A binder for the DUF6265 domain-containing protein of Sandaracinus amylolyticus faces a mixed surface, where aromatic and aliphatic side chains lie among charged and polar ones on strands and loops. Covering such a surface displaces water, which is favorable over nonpolar groups but costly wherever a polar group is left without a partner.

Target sequence: MMATTTTKTKGLVAAIALAIGACGGSCPEARTTTATAGGTGPLAGYGFLAGTWVADHDDGARTEETWTVPRGSVMPGSSHTEAADGRTRSWESLRIEQRGDAIFYVALPVGADGETSFAAVELEADRAVFENPQHDFPQRITYQLEGPEILRATVSDLGGATQTTWRMRREAR

Starting minibinder, 63 residues: MIEEVESVEEFLEEYPDFEELPEPEGIPGFMNVYATYATEEERALFFYDEDGRLKVVIFPRRR

Backbone model:
Amino acid sequence: MMATTTTKTKGLVAAIALAIGACGGSCPEARTTTATAGGTGPLAGYGFLAGTWVADHDDGARTEETWTVPRGSVMPGSSHTEAADGRTRSWESLRIEQRGDAIFYVALPVGADGETSFAAVELEADRAVFENPQHDFPQRITYQLEGPEILRATVSDLGGATQTTWRMRREAR
Amino acid sequence: MIEEVESVEEFLEEYPDFEELPEPEGIPGFMNVYATYATEEERALFFYDEDGRLKVVIFPRRR
């Protein structure tokens, strides 16, 4: 029954009730409200990013990236990589924010002299793309869900010829 | 622009003018940044990709 939950603050029971013909699969994972995992306001479409995501890298390092549930006009996040010996290896302060009629992904990685902003150019229920053509590299940052538990983050130039990707799993915390 | 390398030492044998920066200088969106080197004109950021391979990306320093 119902969505129990989740972000029942919004989800709406009515939307859930529509799932009778869902066929397809196990029942109602309908409560994964992809576009609004509990978010509100102009950034609600980025709610699929909310939560904690972890990559355990083959060299023994661990990256943890977190995003708050979007509310208002700023959605903070962060990324931190811990080396196998427990020391901090690299990290990055992040946010997604509204600026007038536009939305920007803003990054301040370790050691940077200042923030770099990437304009939002695509948003789907499971995908977000941000671009800055004036930046040397990357010029594009792409987030893509691969099912509800895996988030793929890709950095690239605008042509896509140079890119690298990491996959993170959702952590239940 | 992103190339796999066997080690930083092997990279430096080919490009000996790069010197390690005292602290990492990350770039947006990169995870697992291992080390950052530079010359007066270029930066080289070493990172591990998701398969554990060491890679380098080289780009100009701002003019």

All structures and binding outcomes here are computed predictions, with no experiment behind them. Each variant is built on and compared with the template, the best design so far, which changes only when a variant surpasses it. Target residues are labelled as such; all others are the binder's.

The first variant combines the loop mutations P24Y and E25K. P24 rests on target V110, while E25 grazes target V110 and G111. From what the model says, the pair likely diminishes binding. K25 settles on target G111, but Y24 makes only glancing contacts and I2 leaves target F137. The lost packing may outweigh the gains, which include F59 meeting target D136 and F137.

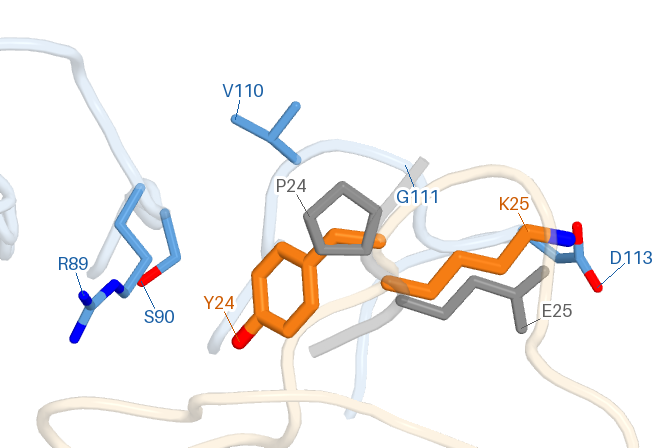
P24Y and E25K near target V110 and G111, with old side chains gray, new ones orange and target residues blue. Throughout, dashed lines are the polar contacts of just the one model drawn; the text counts only contacts that most of the models share.

G29N, F30N and P60R come next. The G29 backbone hydrogen-bonds to target E92, its loop neighbor F30 lies against target F137, V155, T164 and W166, and P60 brushes target D136. Predicted annotation: strongly affinity-reducing. No reliable pose emerges, plausibly because a small amide cannot replace a phenyl ring on a largely nonpolar patch.

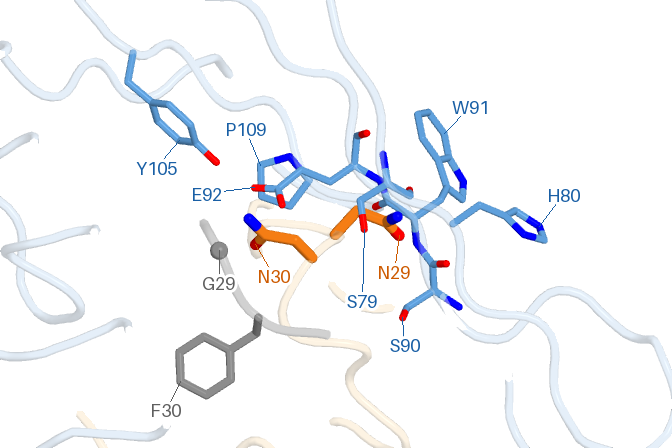
G29N and F30N laid onto the earlier pose, near target S90, W91 and E92.

E3I and Y34R alter two strands, where E3 has no lasting target contact and Y34 skims target R89. Predicted binding holds. I3 and R34 are just as loosely engaged, which may explain why, and neither is kept.

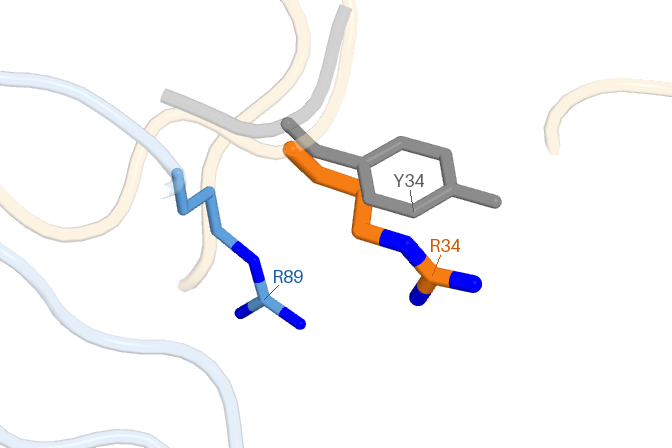
Y34R beside target R89.

E25K is now joined by F47Y and D49N in the third strand, where F47 covers target T164 and W166 and D49 only grazes them. From what the model says, the trio likely enhances binding, and it becomes the template. Y47 and N49 both hydrogen-bond to target T164 and contact target W166, while K25 forms a salt bridge with target D113. Adding polar partners without giving up aromatic packing probably helps.

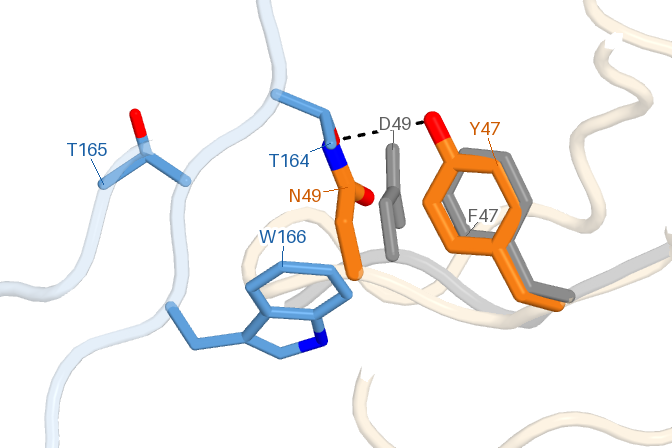
F47Y and D49N with target T164, T165 and W166.

N32S and Y48I follow. In the loop, N32 touches target H57 and T81 and hydrogen-bonds to target D59 and R89; Y48, on the third strand, leans on target D59. Computed annotation: strongly affinity-reducing. S32 still bonds to target R89, but neither new residue reaches target D59, and N49 loses its bond to target T164. The shorter side chains seem to thin the polar network.

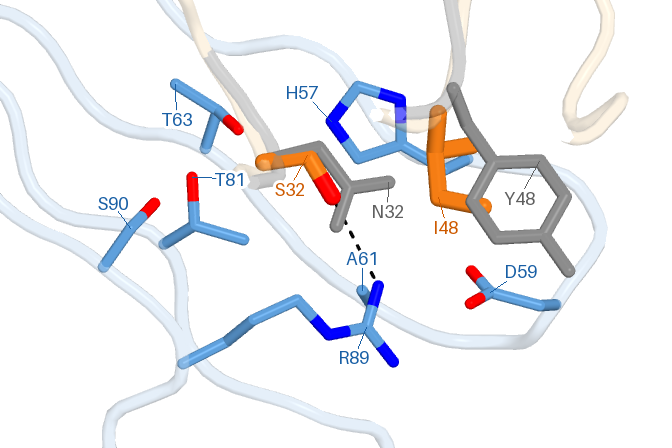
N32S and Y48I with target H57, D59 and R89.

G26T and R62N change a loop glycine that pairs backbone to backbone with target V110 and an arginine that skims target D136. Predicted binding worsens sharply. T26 lies on target P109 without that backbone bond, and V33 parts from target S90. A branched residue may disfavor a loop shape that glycine allows.

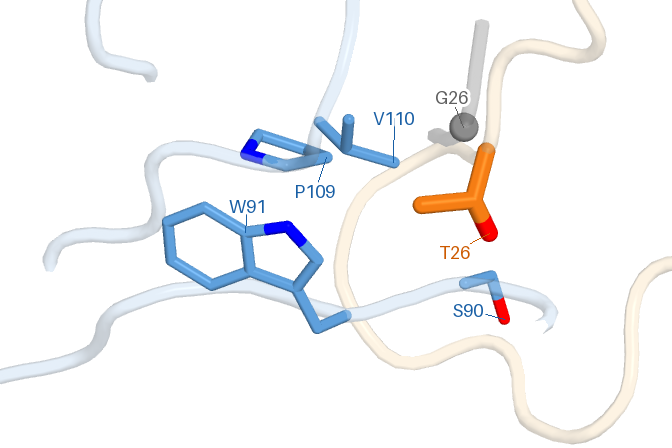
G26T with target S90, P109 and V110.

P24Y, I27A and Y34R are tried together. In this template P24 grazes target V110 and G111, I27 sits on target F137, and Y34 on target R89. The model suggests that the set likely enhances binding, so it is carried forward. The pose shifts: Y24 hydrogen-bonds to the backbone of target F137, and R34 pairs with target D59, despite the nearby positive charge of target R89. G26 releases the target V110 backbone, and K25 bonds to it instead. Since P24Y and Y34R appeared earlier without benefit, their value may depend on context, perhaps including room left by A27.

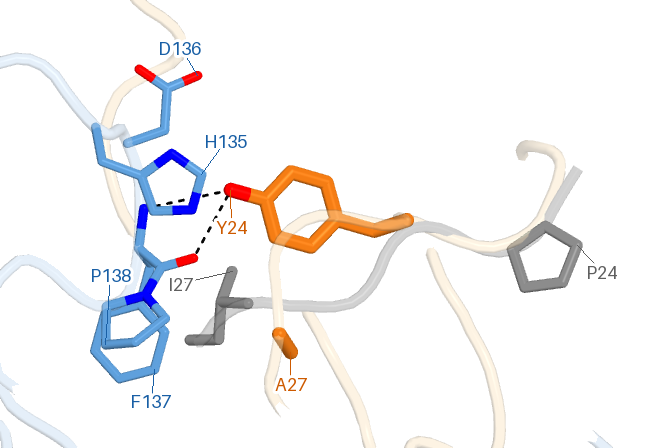
P24Y and I27A near target F137 and P138, with the old binder laid onto the new pose.

The next variant carries F30A, R34F and F59R. F30 now nestles among target A153, V155, W166 and M168, R34 pairs with target D59, and F59 covers target D136 and F137. Predicted annotation: strongly affinity-reducing. The model cannot place the binder with confidence, probably because two aromatic contacts and a salt bridge go at once.

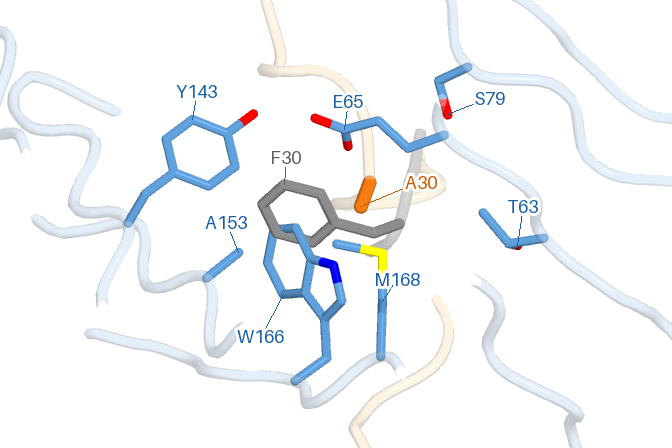
F30A with target A153, W166 and M168.

F30H, N49Y and D51K alter the same pocket residue and two others that lightly touch target T164 and D58, respectively. From what the model says, they likely diminish binding greatly. H30 hydrogen-bonds to target E65 but loses target V155 and M168; Y49 stays peripheral, and the K51 backbone bonds to target D58. New hydrogen bonds apparently do not repay lost nonpolar burial.

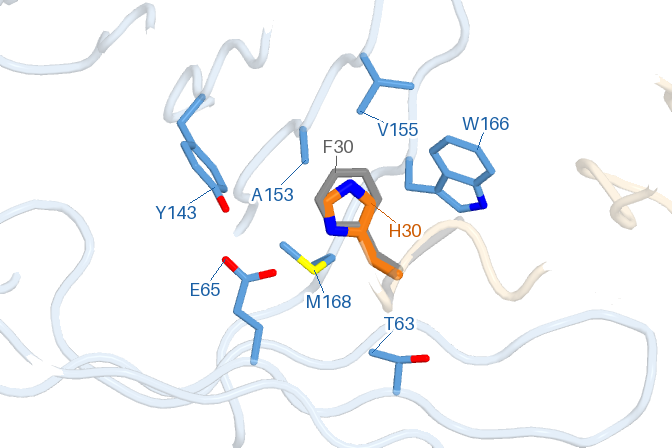
F30H with target E65, V155 and W166.

R43S and E50Y replace a strand arginine paired with target D136 and a loop glutamate lying against target R167. Predicted binding worsens markedly. S43 has no stable partner, and Y50 turns to target A55, H57, T63 and W166. That extra packing seems a poor trade for two well-matched charges.

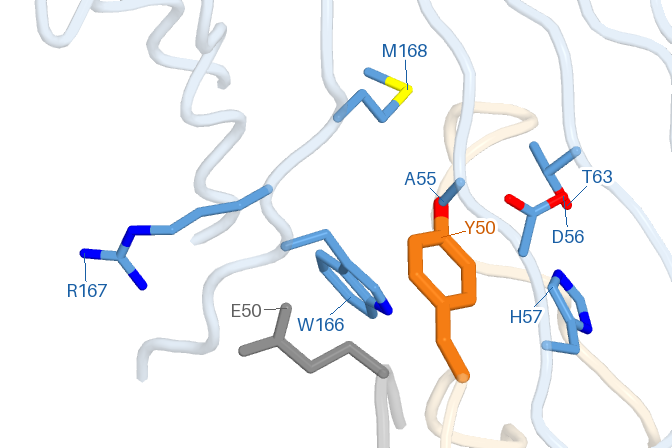
E50Y near target H57, W166 and R167, with the old binder laid onto the new pose.

Y24I, N32Y and N49D affect the bond from Y24 to target F137, those from N32 to target D59 and R89, and a light touch of N49 on target T164. Modelled annotation: strongly affinity-reducing. Y32 keeps both bonds and D49 remains marginal, but I24 disengages and K25 loses target V110, G111 and A112. Loosening that end of the loop may be the cost.

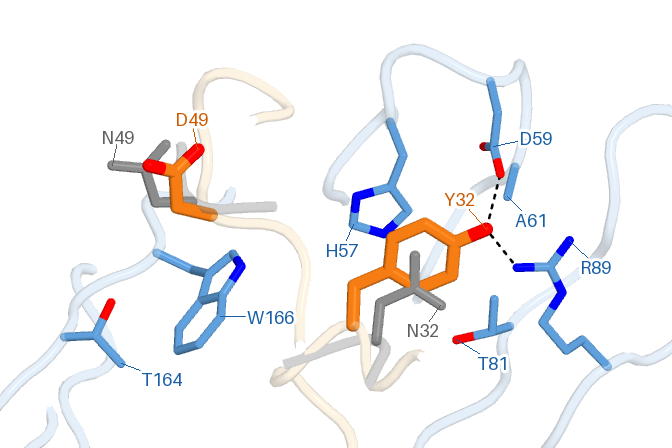
N32Y and N49D with target D59, R89 and W166.

F30G and L45A remove the ring beside target V155 and W166 and shorten a strand residue with no lasting target contact. The model indicates that they likely diminish binding severely. G30 scarcely reaches target E92 and W166, the pose shifts, and M1 and I2 lose contacts. The missing ring is the likelier cause, though A45 could disturb the binder's own fold.

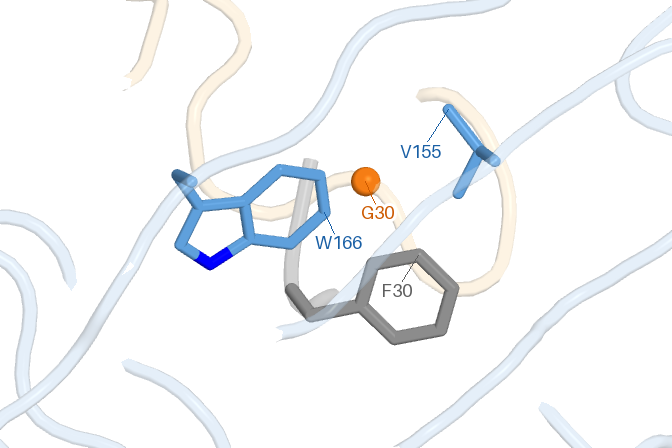
F30G near target V155 and W166, with the old binder laid onto the new pose.

N32T, N49W and R63K revisit the asparagine linking target D59 and R89, along with residues that brush target T164 and D136. Predicted binding worsens substantially. W49 rests on target T164 and K63 is free, while T32 meets target T63 without either hydrogen bond. R34 also loses its salt bridge, suggesting that these neighboring polar contacts support each other.

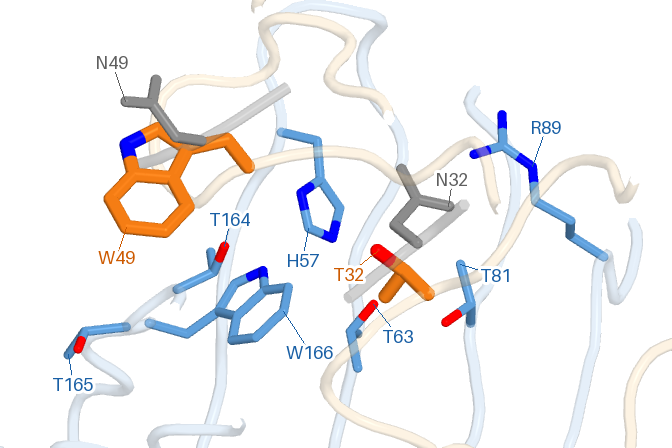
N32T and N49W with target T63, R89 and T164.

N32V, R34L and Y47H change two partners of target D59 and the tyrosine on target T164 and W166. Predicted annotation: strongly affinity-reducing. No dependable pose is available to explain this, but valine and leucine offer nothing polar to a carboxylate.

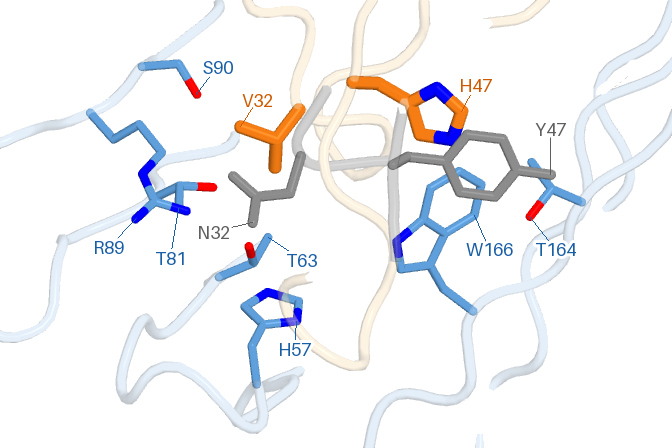
N32V and Y47H with target R89, T164 and W166.

Another variant brings E23K, K25H and Y47F. E23 skims target S90, K25 engages target V110, G111 and A112, and Y47 hydrogen-bonds to target T164. From what the model says, they likely have no real effect on binding, and the template stays. K23 remains peripheral, H25 bonds to the target G111 backbone, and F47 still covers target T164 and W166. The ring at 47 may matter more than its hydroxyl.

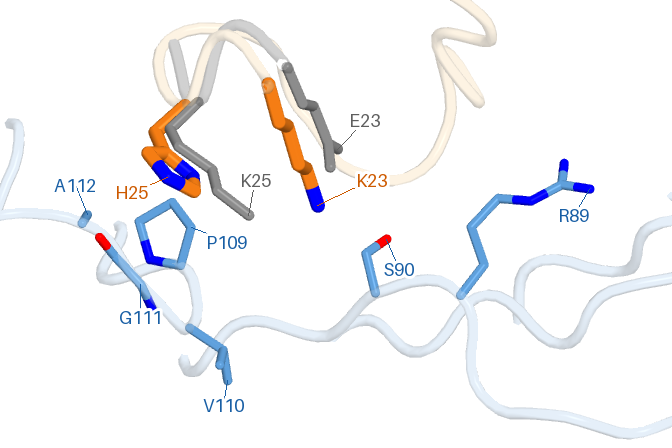
K25H and E23K with target S90, V110 and G111.

E3I and V57L pair a position lacking steady target contact with a fourth-strand valine on target F137. Predicted binding improves, making this the template. L57 reaches both target F137 and T162, while I3 stays unengaged. E3I was earlier part of a neutral variant, so leucine's longer reach is the more plausible cause, though it is not tested alone.

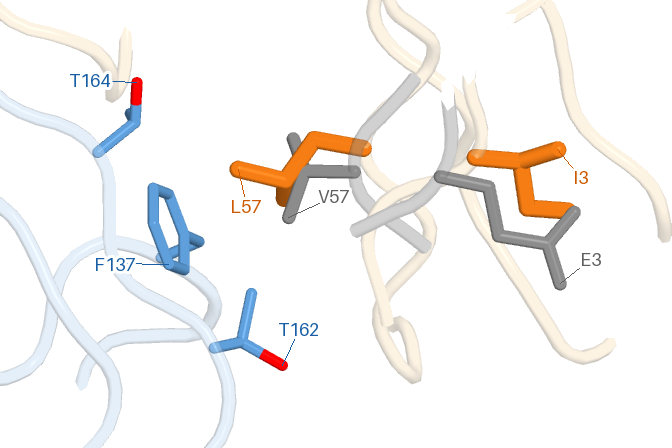
V57L and E3I with target F137, T162 and T164.

G26S and F30N change a glycine whose backbone now bonds to target H135 and the ring among target A153, V155, W166 and M168. Computed annotation: strongly affinity-reducing. The pose shifts, S26 loses that bond, and N30 turns to target S79 and E92. The amide appears better suited to polar partners outside the pocket.

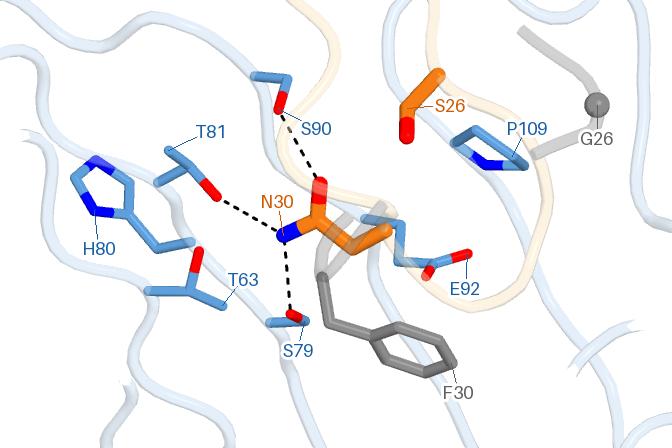
F30N and G26S near target S79, E92 and P109.

Y24H, G29S and F30K alter the tyrosine bonded to target F137, a glycine whose backbone bonds to target T63 and E92, and the pocket ring. According to the model, they likely diminish binding greatly. S29 gains hydrogen bonds and K30 pairs with target E65, yet H24 disengages and K25 and G26 lose their bonds to the target. Burying a charge and displacing the loop probably cost more than is gained.

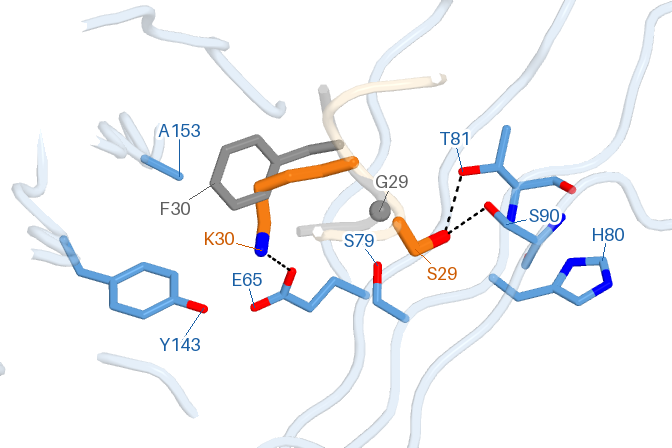
F30K and G29S with target E65, T81 and S90.

N32S, R43Q and R61M replace the link between target D59 and R89, a salt bridge to target D136, and a glancing contact with that same aspartate. Predicted binding worsens. S32 keeps target R89 but drops target D59, and Q43 and M61 merely brush target D136. Weaker pairing with both aspartates is a reasonable explanation.

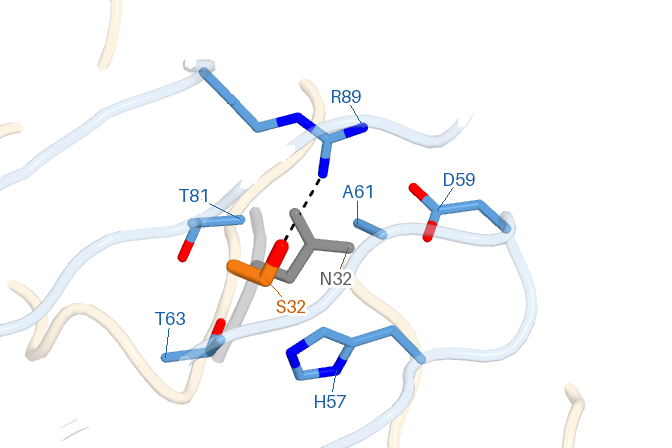
N32S with target H57, D59 and R89.

The best design overall carries E3I, P24Y, E25K, I27A, Y34R, F47Y, D49N and V57L. It has a confidently modelled interface and is predicted to bind far better than the starting design.

Final sequence: MIIEVESVEEFLEEYPDFEELPEYKGAPGFMNVRATYATEEERALFYYNEDGRLKVLIFPRRR

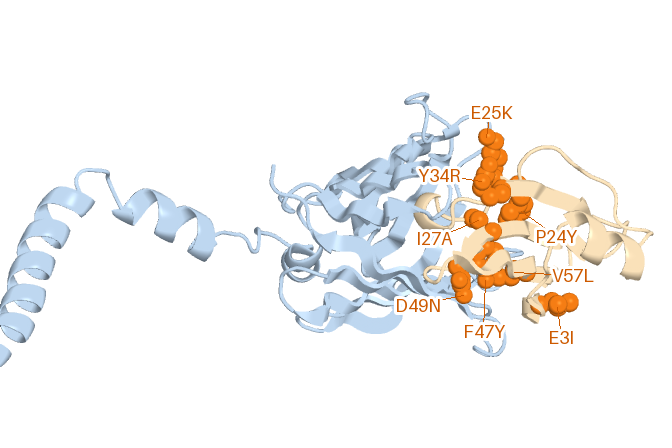
The final complex, with the target pale blue, the binder pale orange and side chains that differ from the start as orange spheres.

Against this target, the predictions favor nonpolar anchors surrounded by matched polar groups. Phenylalanine suits position 30, against target A153, V155, W166 and M168. Tyrosine or phenylalanine suits 47, over target T164 and W166, while L57 and F59 cover target F137. Around them, the favored pattern has N32 linking target D59 and R89, and R34, R43 and E50 pairing with target D59, D136 and R167, respectively. Y24 and K25 add hydrogen bonds to the target's backbone.

The predictions disfavor small or polar residues at 30, replacements for N32, side chains on glycines 26 and 29, and loss of charge at 43 or 50. Those mutations always come with others, so the case is strongest where the pattern repeats most, at F30 and N32. New contacts tend not to improve predicted binding when they come at the expense of the pocket ring or the loop that carries it.